# Engineering a nanobody against small ubiquitin-related modifier 3-like

Target, small ubiquitin-related modifier 3-like: MSEDKPKEGVKTENDHINLKVAGQDGSVVQFKIKRHTPLSKLMKAYCERQGLSIRQIRFRFDGQPINETDTPAQLEMEDEDTIDVFQQQTGGSC

Starting nanobody, numbered sequentially along the chain: EVQLVESGGGVVQPGGSLRLSCAASGFTSDKGLMYWYRQAAGIERELIASIYSSGLARYADSVKGRFTISRDNSENTMYLQMNSLRAEDTGLYYCVKRQRYRVSPGYRYLEDHWGQGTLVTVSS

Predicted starting complex, target first:
Amino acid sequence: MSEDKPKEGVKTENDHINLKVAGQDGSVVQFKIKRHTPLSKLMKAYCERQGLSIRQIRFRFDGQPINETDTPAQLEMEDEDTIDVFQQQTGGSC
Amino acid sequence: EVQLVESGGGVVQPGGSLRLSCAASGFTSDKGLMYWYRQAAGIERELIASIYSSGLARYADSVKGRFTISRDNSENTMYLQMNSLRAEDTGLYYCVKRQRYRVSPGYRYLEDHWGQGTLVTVSS
């Protein structure tokens, strides 16, 4: 019996992508993340590395806010894509 | 050349339902964010719903629970099911699809392509 081989359960290194996180100061920090991992892990790691509170900043991709449960696959991120970081707008500083 | 064609608008009584469609053509990919805006006379445009090709959808608070956005990637078509319509839902509904261009490291340009709009009128 001949069967077509479906491509389920892909177990390759291709399920990781490299993402850049760009700050307003021009800094760039790179992260490697699986395509199906919630971006909250990246956002928390960024905050820890930069000494920032996640409540003080916002993450955006292509101008859209990133929610904690969103994954790179869901937002259609590709390798070497950039996430932008902005200060939460509460007044005070420009 | 890219094209977005909305359909399904019309006149409906309060509490009624309509289903809008947006057929996209000329795009090289079925990926990319698609969304619906609406504009009532004398009011700024309002983003009411968006959807990625993954099916991830987001809604404005004004329509949450009443409207459902969906998309058929194989036909490059987006839909908006509008239930429990109210007079304030009256307006011109635009389909929008975003296209990404990468130009250089750290820079990308986003280009939003707009349809001509389909009119929805909710009146008794």

All structures and binding changes described here are computed predictions, not measurements.

## 1. Variant P105S/Y107R

Both mutations lie in the binder's CDR3 loop, where neither P105 nor Y107 keeps a steady contact with the target. Should P105S/Y107R be adopted, the target is predicted to be held more tightly, and the variant becomes the running best.

The new residues make no lasting contact either, and binder R102 loses its salt bridge to target E78, so the contacts do not explain the gain. Extra positive charge may simply suit this acidic surface.

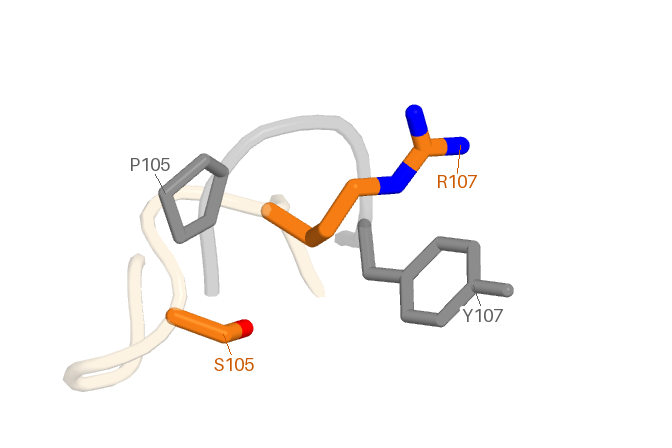
P105S/Y107R, with the old binder laid onto the new pose, old side chains in gray and new ones in orange; target residues, blue elsewhere, are too distant to be drawn. Dashes in these pictures mark polar contacts in a single prediction; the description keeps to bonds found in a majority of the models.

## 2. Variant L33Y/S53R/L56N/S104V

Binder L33, in CDR1, rests against target Q64. In CDR2, S53 hydrogen-bonds to target E76 and L56 leans on target Q74, while S104 in CDR3 has no regular partner. Introduced into the binder, L33Y/S53R/L56N/S104V gives a predicted affinity that is severely compromised, and it is discarded.

No reliable pose emerges. Larger side chains at 33 and 53 may crowd the interface, but no single mutation can be blamed.

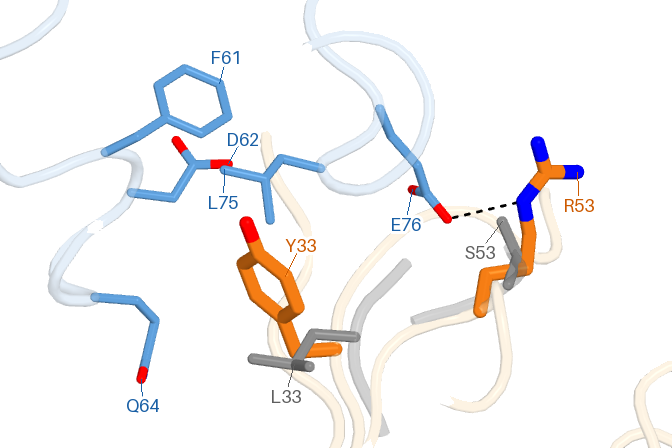
L33Y/S53R with target F61, D62, Q64, L75 and E76.

## 3. Variant R98K/R100N

In CDR3, R98 hydrogen-bonds to the backbone of target D62. R100 lies against target F61 and D62 and forms salt bridges with D62 and D81. What is modeled here is R98K/R100N, and it appears to impair binding greatly, so both arginines stay.

The binder cannot be placed with confidence. Lysine is shorter than arginine and asparagine is small and neutral, so this pair may surrender the old interactions without gaining others.

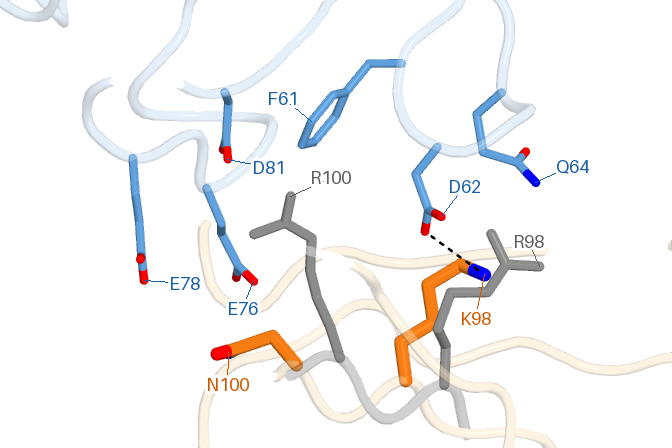
R98K/R100N with target F61, D62, Q64 and D81.

## 4. Variant L56I/R100S

L56 in CDR2 contacts target Q74, and R100 in CDR3 engages target F61, D62 and D81. Should L56I/R100S be adopted, the target is expected to be held far more weakly. The running best stands.

The pose is too uncertain to reveal new contacts. Uncompensated loss of the salt bridges could be responsible, as could a poorer fit of the β-branched isoleucine.

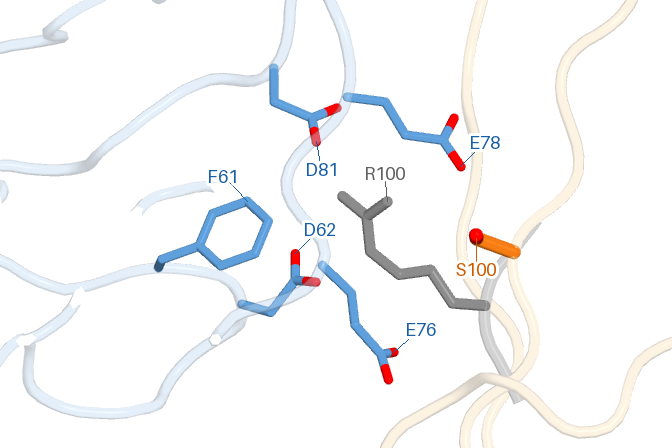
R100S with target F61, D62, E76, E78 and D81.

## 5. Variant K31R/Y52W/V103K/Y109E

K31 in CDR1 only grazes target E76, while Y52 in CDR2 sits against target L75 and E76. V103 and Y109, in CDR3, have no stable partners. Once introduced, K31R/Y52W/V103K/Y109E gives an improved predicted affinity, and all four mutations are carried forward.

W52 keeps the tyrosine's contacts and also reaches target Q64. R31 forms a salt bridge with target E76, although it lies near the like charge of target R35. K103 and E109 remain unengaged, but binder R107 now meets target T82 and pairs with D84. The broader indole ring and the new salt bridges are all plausible contributors.

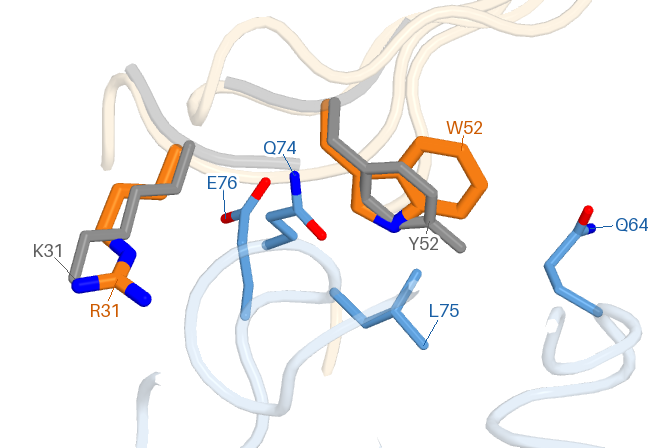
K31R/Y52W with target Q64, Q74, L75 and E76.

## 6. Variant Y35H/Y101L

Y35 in CDR1 brushes target Q64, and Y101 in CDR3 makes no persistent contact. Modeling Y35H/Y101L suggests that it enhances binding, and it becomes the running best.

H35 touches target Q64 just as lightly, L101 finds no partner, and binder R108 loses a salt bridge to target D81. These contacts leave the improvement unexplained.

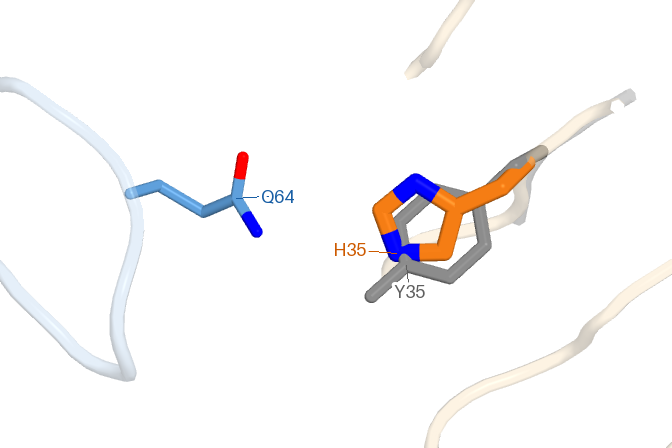
Y35H with target Q64.

## 7. Variant W52Y/L110V

W52 in CDR2 covers target Q64, L75 and E76, and L110 in CDR3 rests on target D62. Should W52Y/L110V be adopted, the predicted hold on the target will be much weaker, so neither mutation is kept.

Y52 no longer reaches target Q64, and V110 scarcely meets D62, although binder R108 regains its bridge to target D81. Both new side chains are smaller, and lost packing at either site is the likely cost.

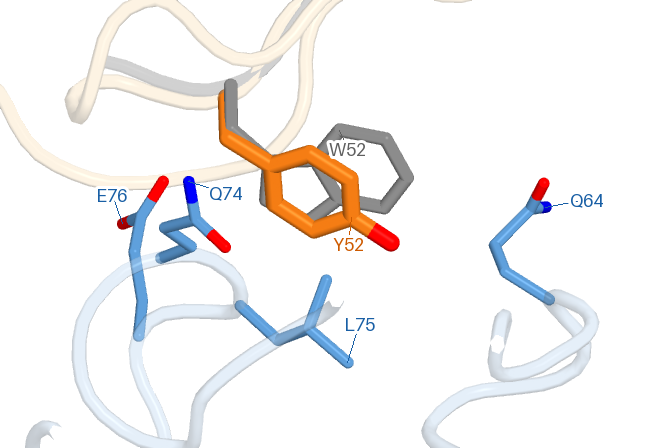
W52Y with target Q64, Q74, L75 and E76.

## 8. Variant R31K/R98D/K103V/R107Y

R31 in CDR1 pairs with target E76. In CDR3, R98 bonds to the backbone of target D62, K103 skims target E80, and R107 contacts target T82 and bridges to D84. In the binder, R31K/R98D/K103V/R107Y gives a sharply reduced computed affinity and is set aside.

K31 only grazes target E76, while D98 and V103 make no steady contact. Y107 still meets target T82 but offers D84 a hydrogen bond in place of the salt bridge. Binder R100 shifts from target D81 to E76 and the L75 backbone, and binder G106 gains a backbone bond to target T82. The marked loss of positive charge in CDR3 probably suits the acidic site poorly.

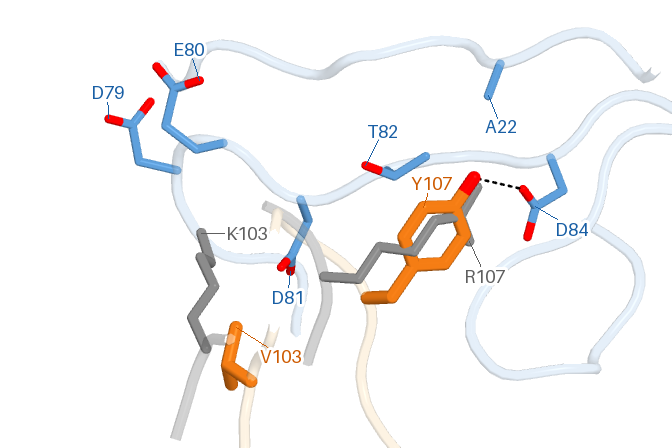
K103V/R107Y with target E80, D81, T82 and D84.

## 9. Variant G32V/R100Y/G106E/L110N

The backbone of G32, in CDR1, hydrogen-bonds to target E76. In CDR3, R100 bridges target D62 and D81, G106 lightly touches target E80 and T82, and L110 lies against target D62. The modeled change is G32V/R100Y/G106E/L110N, and it appears to impair binding severely. The running best is unchanged.

V32 loses the hydrogen bond, Y100 has no lasting contact, and binder R31 trades its bridge to target E76 for packing against E78. New hydrogen bonds link binder E106, N110 and S54 to target T82, D62 and E76 respectively, and binder R98 gains a salt bridge to D62. These gains apparently fail to offset the losses, or perhaps the cost of replacing two flexible glycines.

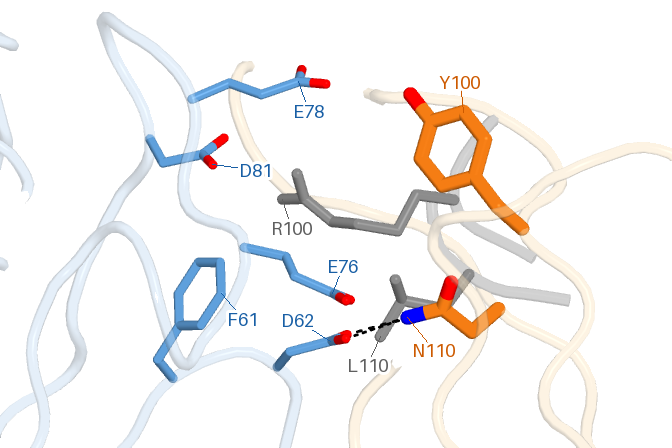
R100Y/L110N with target F61, D62, E78 and D81.

## 10. Variant R98Q/R100L

In CDR3, R98 still bonds to the backbone of target D62, and R100 pairs with target D62 and D81. Should R98Q/R100L be adopted, the target is predicted to be held more tightly. Both mutations join the running best.

Q98 merely brushes target Q64, L100 has no steady partner, and binder R31 and G32 lose their bonds to target E76. In exchange, binder K103 bridges to target E78, and the backbones of binder S54 and S105 bond to target E76 and T82 respectively. The loops may settle into a better arrangement that the earlier replacements at 98 and 100, with their accompanying mutations, did not allow. Even an arginine with salt bridges can thus be dispensable.

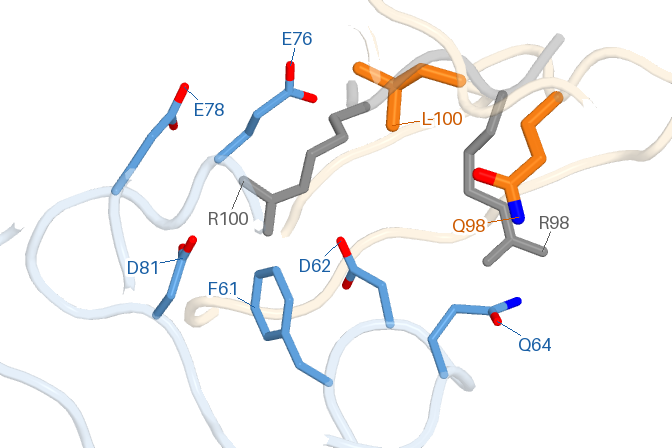
R98Q/R100L with target D62, Q64, E76, E78 and D81.

## 11. Variant R31Y/R58W

R31 in CDR1 now only skims target E76 and E78. R58 in CDR2 hydrogen-bonds to the backbone of target P65 and forms a salt bridge with D70. Introduced together, R31Y/R58W give a predicted affinity that is badly compromised, and both are dropped.

No dependable pose is found. Tryptophan cannot supply the charge that pairs with target D70, which is a likely cause, although R31Y may contribute.

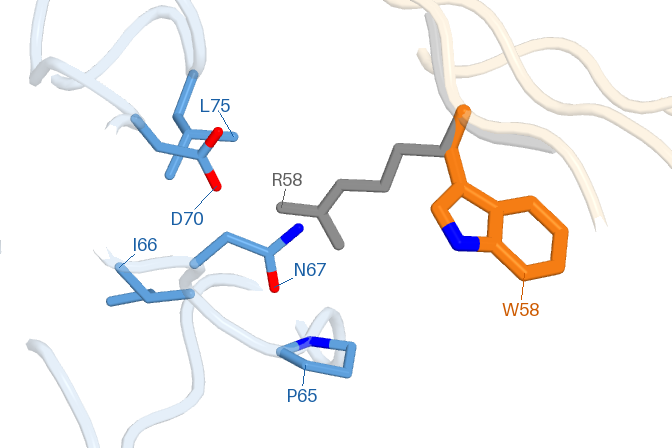
R58W laid onto the earlier design's pose, with target P65, I66, N67 and D70.

## 12. Variant R58L/R107P

R58 in CDR2 engages target P65 and D70, and R107 in CDR3 engages target T82 and D84. What is modeled in this case is R58L/R107P, and it appears to weaken binding greatly. Both arginines are retained.

The binder's placement is uncertain. Neither replacement can form a salt bridge, and proline also restricts the backbone, so both loops may lose their grip.

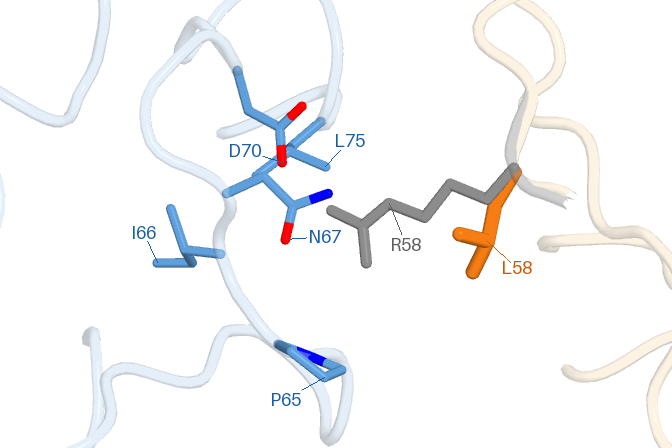
R58L laid onto the earlier design's pose, with target P65, I66, N67 and D70.

## 13. Variant R58E/R108Y

While R58 in CDR2 holds target P65 and D70, R108 in CDR3 lies against target D62 and forms salt bridges with D62, E78 and D81. Should R58E/R108Y be adopted, a far weaker hold on the target is expected, so the variant is discarded.

The binder moves to a different pose. E58 grazes target K44 and I54, while Y108 contacts target V29, F31 and R49 and hydrogen-bonds to R49 and the backbones of Q30 and K32. Repulsion from target D70 and loss of the charge within the acidic cluster probably disfavor the original site.

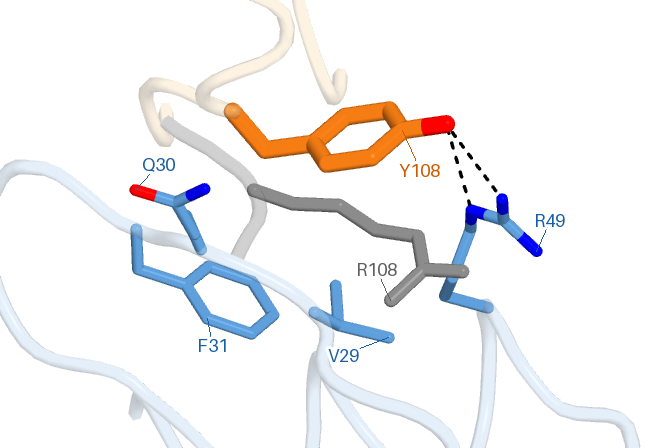
R108Y, with the old binder laid onto the new pose, beside target V29, Q30, F31 and R49.

## 14. Variant R31K/W52Y/K103I/G106T

R31 in CDR1 brushes target E76 and E78, and W52 in CDR2 spans target Q64, L75 and E76. In CDR3, K103 bridges target E78 and D81, and G106 bonds backbone to backbone with target T82. Placed in the binder, R31K/W52Y/K103I/G106T gives a much lower predicted affinity and is not kept.

K31 hardly touches target E76, Y52 packs only against L75, and I103 loses the salt bridges. T106 keeps a backbone bond to target T82, but binder S105 loses its own. Binder R108 gains a bond to the backbone of target E76 and stops packing against D62. Reduced packing and lost charge probably share the blame.

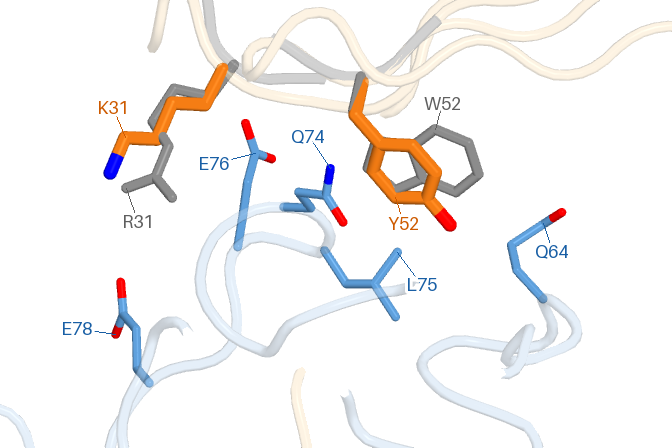
R31K/W52Y with target Q64, L75, E76 and E78.

## 15. Variant S53N/L56V/R58A/G106V

In CDR2, S53 bonds to target E76, L56 leans on target Q74, and R58 holds target P65 and D70. G106 in CDR3 pairs with the backbone of target T82. When S53N/L56V/R58A/G106V is modeled, binding appears severely impaired, and the running best stands.

No trustworthy pose results. Every replacement of R58 so far accompanies a large predicted loss, which suggests that the arginine matters, although none tests it alone.

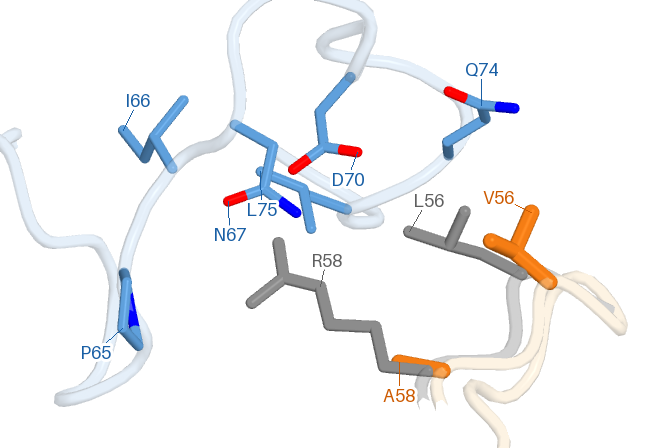
L56V/R58A laid onto the earlier design's pose, with target P65, D70, Q74 and L75.

## 16. Variant L33Y/R107F

L33 in CDR1 sits against target Q64, and R107 in CDR3 contacts target T82 and pairs with D84. Should L33Y/R107F be adopted, the target is predicted to be held much more weakly. Neither mutation is carried forward.

As with the other variant containing L33Y, the pose is unresolved. Tyrosine may be too bulky beside target Q64, and phenylalanine cannot form a salt bridge with D84.

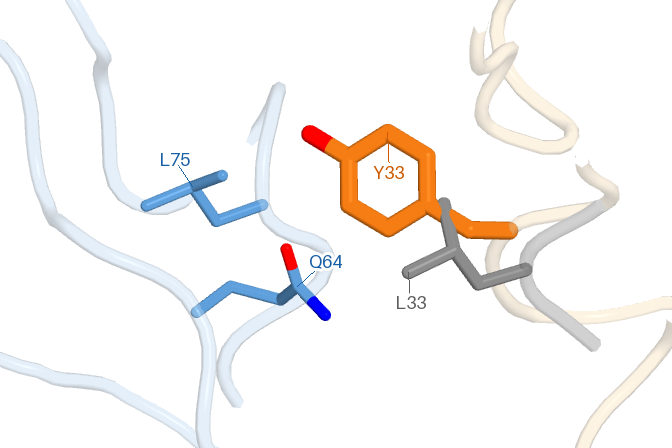
L33Y laid onto the earlier design's pose, with target Q64 and L75.

## 17. Variant W52Y/G106T

W52 in CDR2 covers target Q64, L75 and E76, and G106 in CDR3 bonds to the backbone of target T82. Introduced without the other mutations of variant 14, W52Y/G106T gives a computed affinity that is heavily compromised, and it is set aside.

Y52 retains only target L75. T106 meets target K20 and bonds to T82, but binder S105 loses its bond to T82 and binder K103 its bridge to target D81. This pair is therefore enough for a large predicted loss, probably because the smaller ring covers less surface, threonine disturbs the loop, or both.

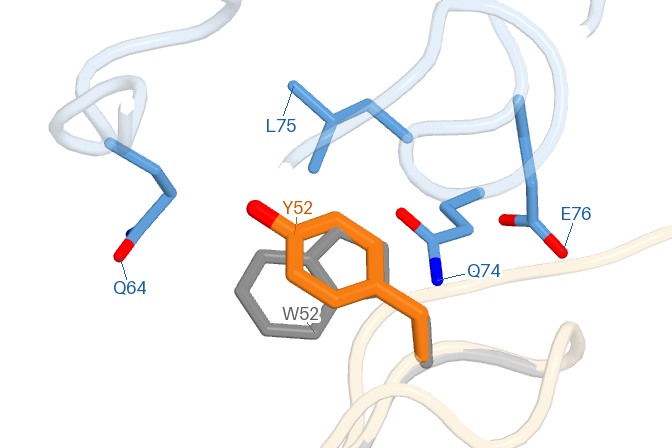
W52Y with target Q64, Q74, L75 and E76.

## 18. Variant S105H/R107S

In CDR3, the backbone of S105 bonds to target T82, while R107 lies against T82 and bridges to target D84. The change modeled here is S105H/R107S, and it appears to impair binding greatly, leaving the running best in place.

H105 only skims target K20, S107 has no stable contact, and binder R108 stops packing against target D62. Serine lacks arginine's reach and charge, and together the mutations seem to loosen this stretch of the loop.

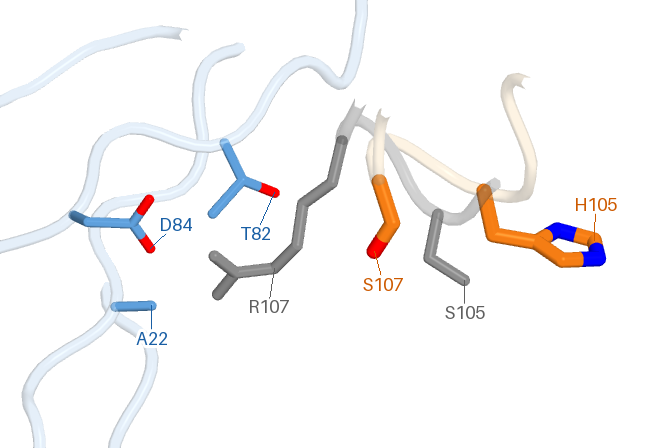
S105H/R107S with target A22, T82 and D84.

## 19. Variant R31I/R107Y

R31 in CDR1 lightly touches target E76 and E78, and R107 in CDR3 engages target T82 and D84. Should R31I/R107Y be adopted, the target is expected to be held far more weakly, so the variant is dropped.

I31 grazes target E76, and Y107 rests on target T82 without bridging to D84. Binder S54 and S105 lose their backbone bonds to target E76 and T82. Binder R108 loses its bridge to target E78 but meets F61, and binder K103 gains a bond to the backbone of target D79. Removing positive charge beside an acidic surface is again the likely cost.

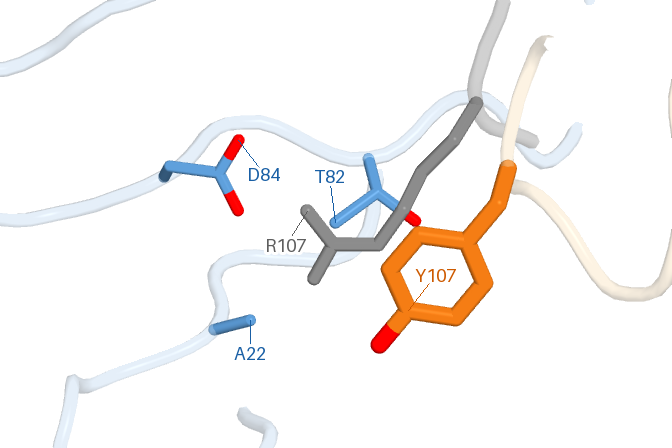
R107Y with target A22, T82 and D84.

## What the target wants from a binder

The best design overall is variant 10, which carries K31R/Y35H/Y52W/R98Q/R100L/Y101L/V103K/P105S/Y107R/Y109E. Its interface is modeled with confidence, and its predicted binding is far better than that of the starting nanobody.

Final sequence: EVQLVESGGGVVQPGGSLRLSCAASGFTSDRGLMHWYRQAAGIERELIASIWSSGLARYADSVKGRFTISRDNSENTMYLQMNSLRAEDTGLYYCVKQQLLRKSSGRRELEDHWGQGTLVTVSS

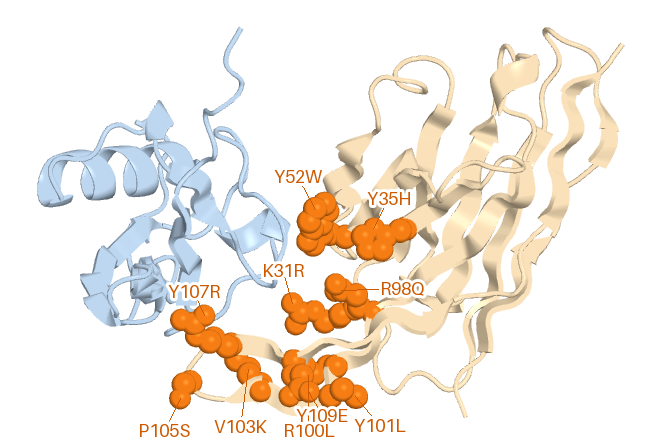
The final complex, with the target in pale blue, the binder in pale orange and the side chains that differ from the start as orange spheres.

The predictions favor long, positively charged side chains facing the target's acidic residues: binder R58 at target D70, K103 at E78 and D81, R107 at D84, and R108 among D62, E78 and D81. Placement seems to matter more than total charge, since R98Q/R100L removes two arginines and still improves predicted binding.

For packing, they favor a large aromatic ring at binder position 52, where tryptophan spans target Q64, L75 and E76. Binder leucines 33, 56 and 110 rest against target Q64, Q74 and D62 respectively. Small residues supply hydrogen bonds, with binder S53 and S54 at target E76 and Q74, and binder S105 and G106 at target T82.

Because every variant combines mutations, each preference is an inference. Within that limit, the predictions favor keeping the positive charges at binder positions 58, 103, 107 and 108, avoiding smaller side chains at 52 and 110, and avoiding added bulk at 32, 33, 53, 105 and 106.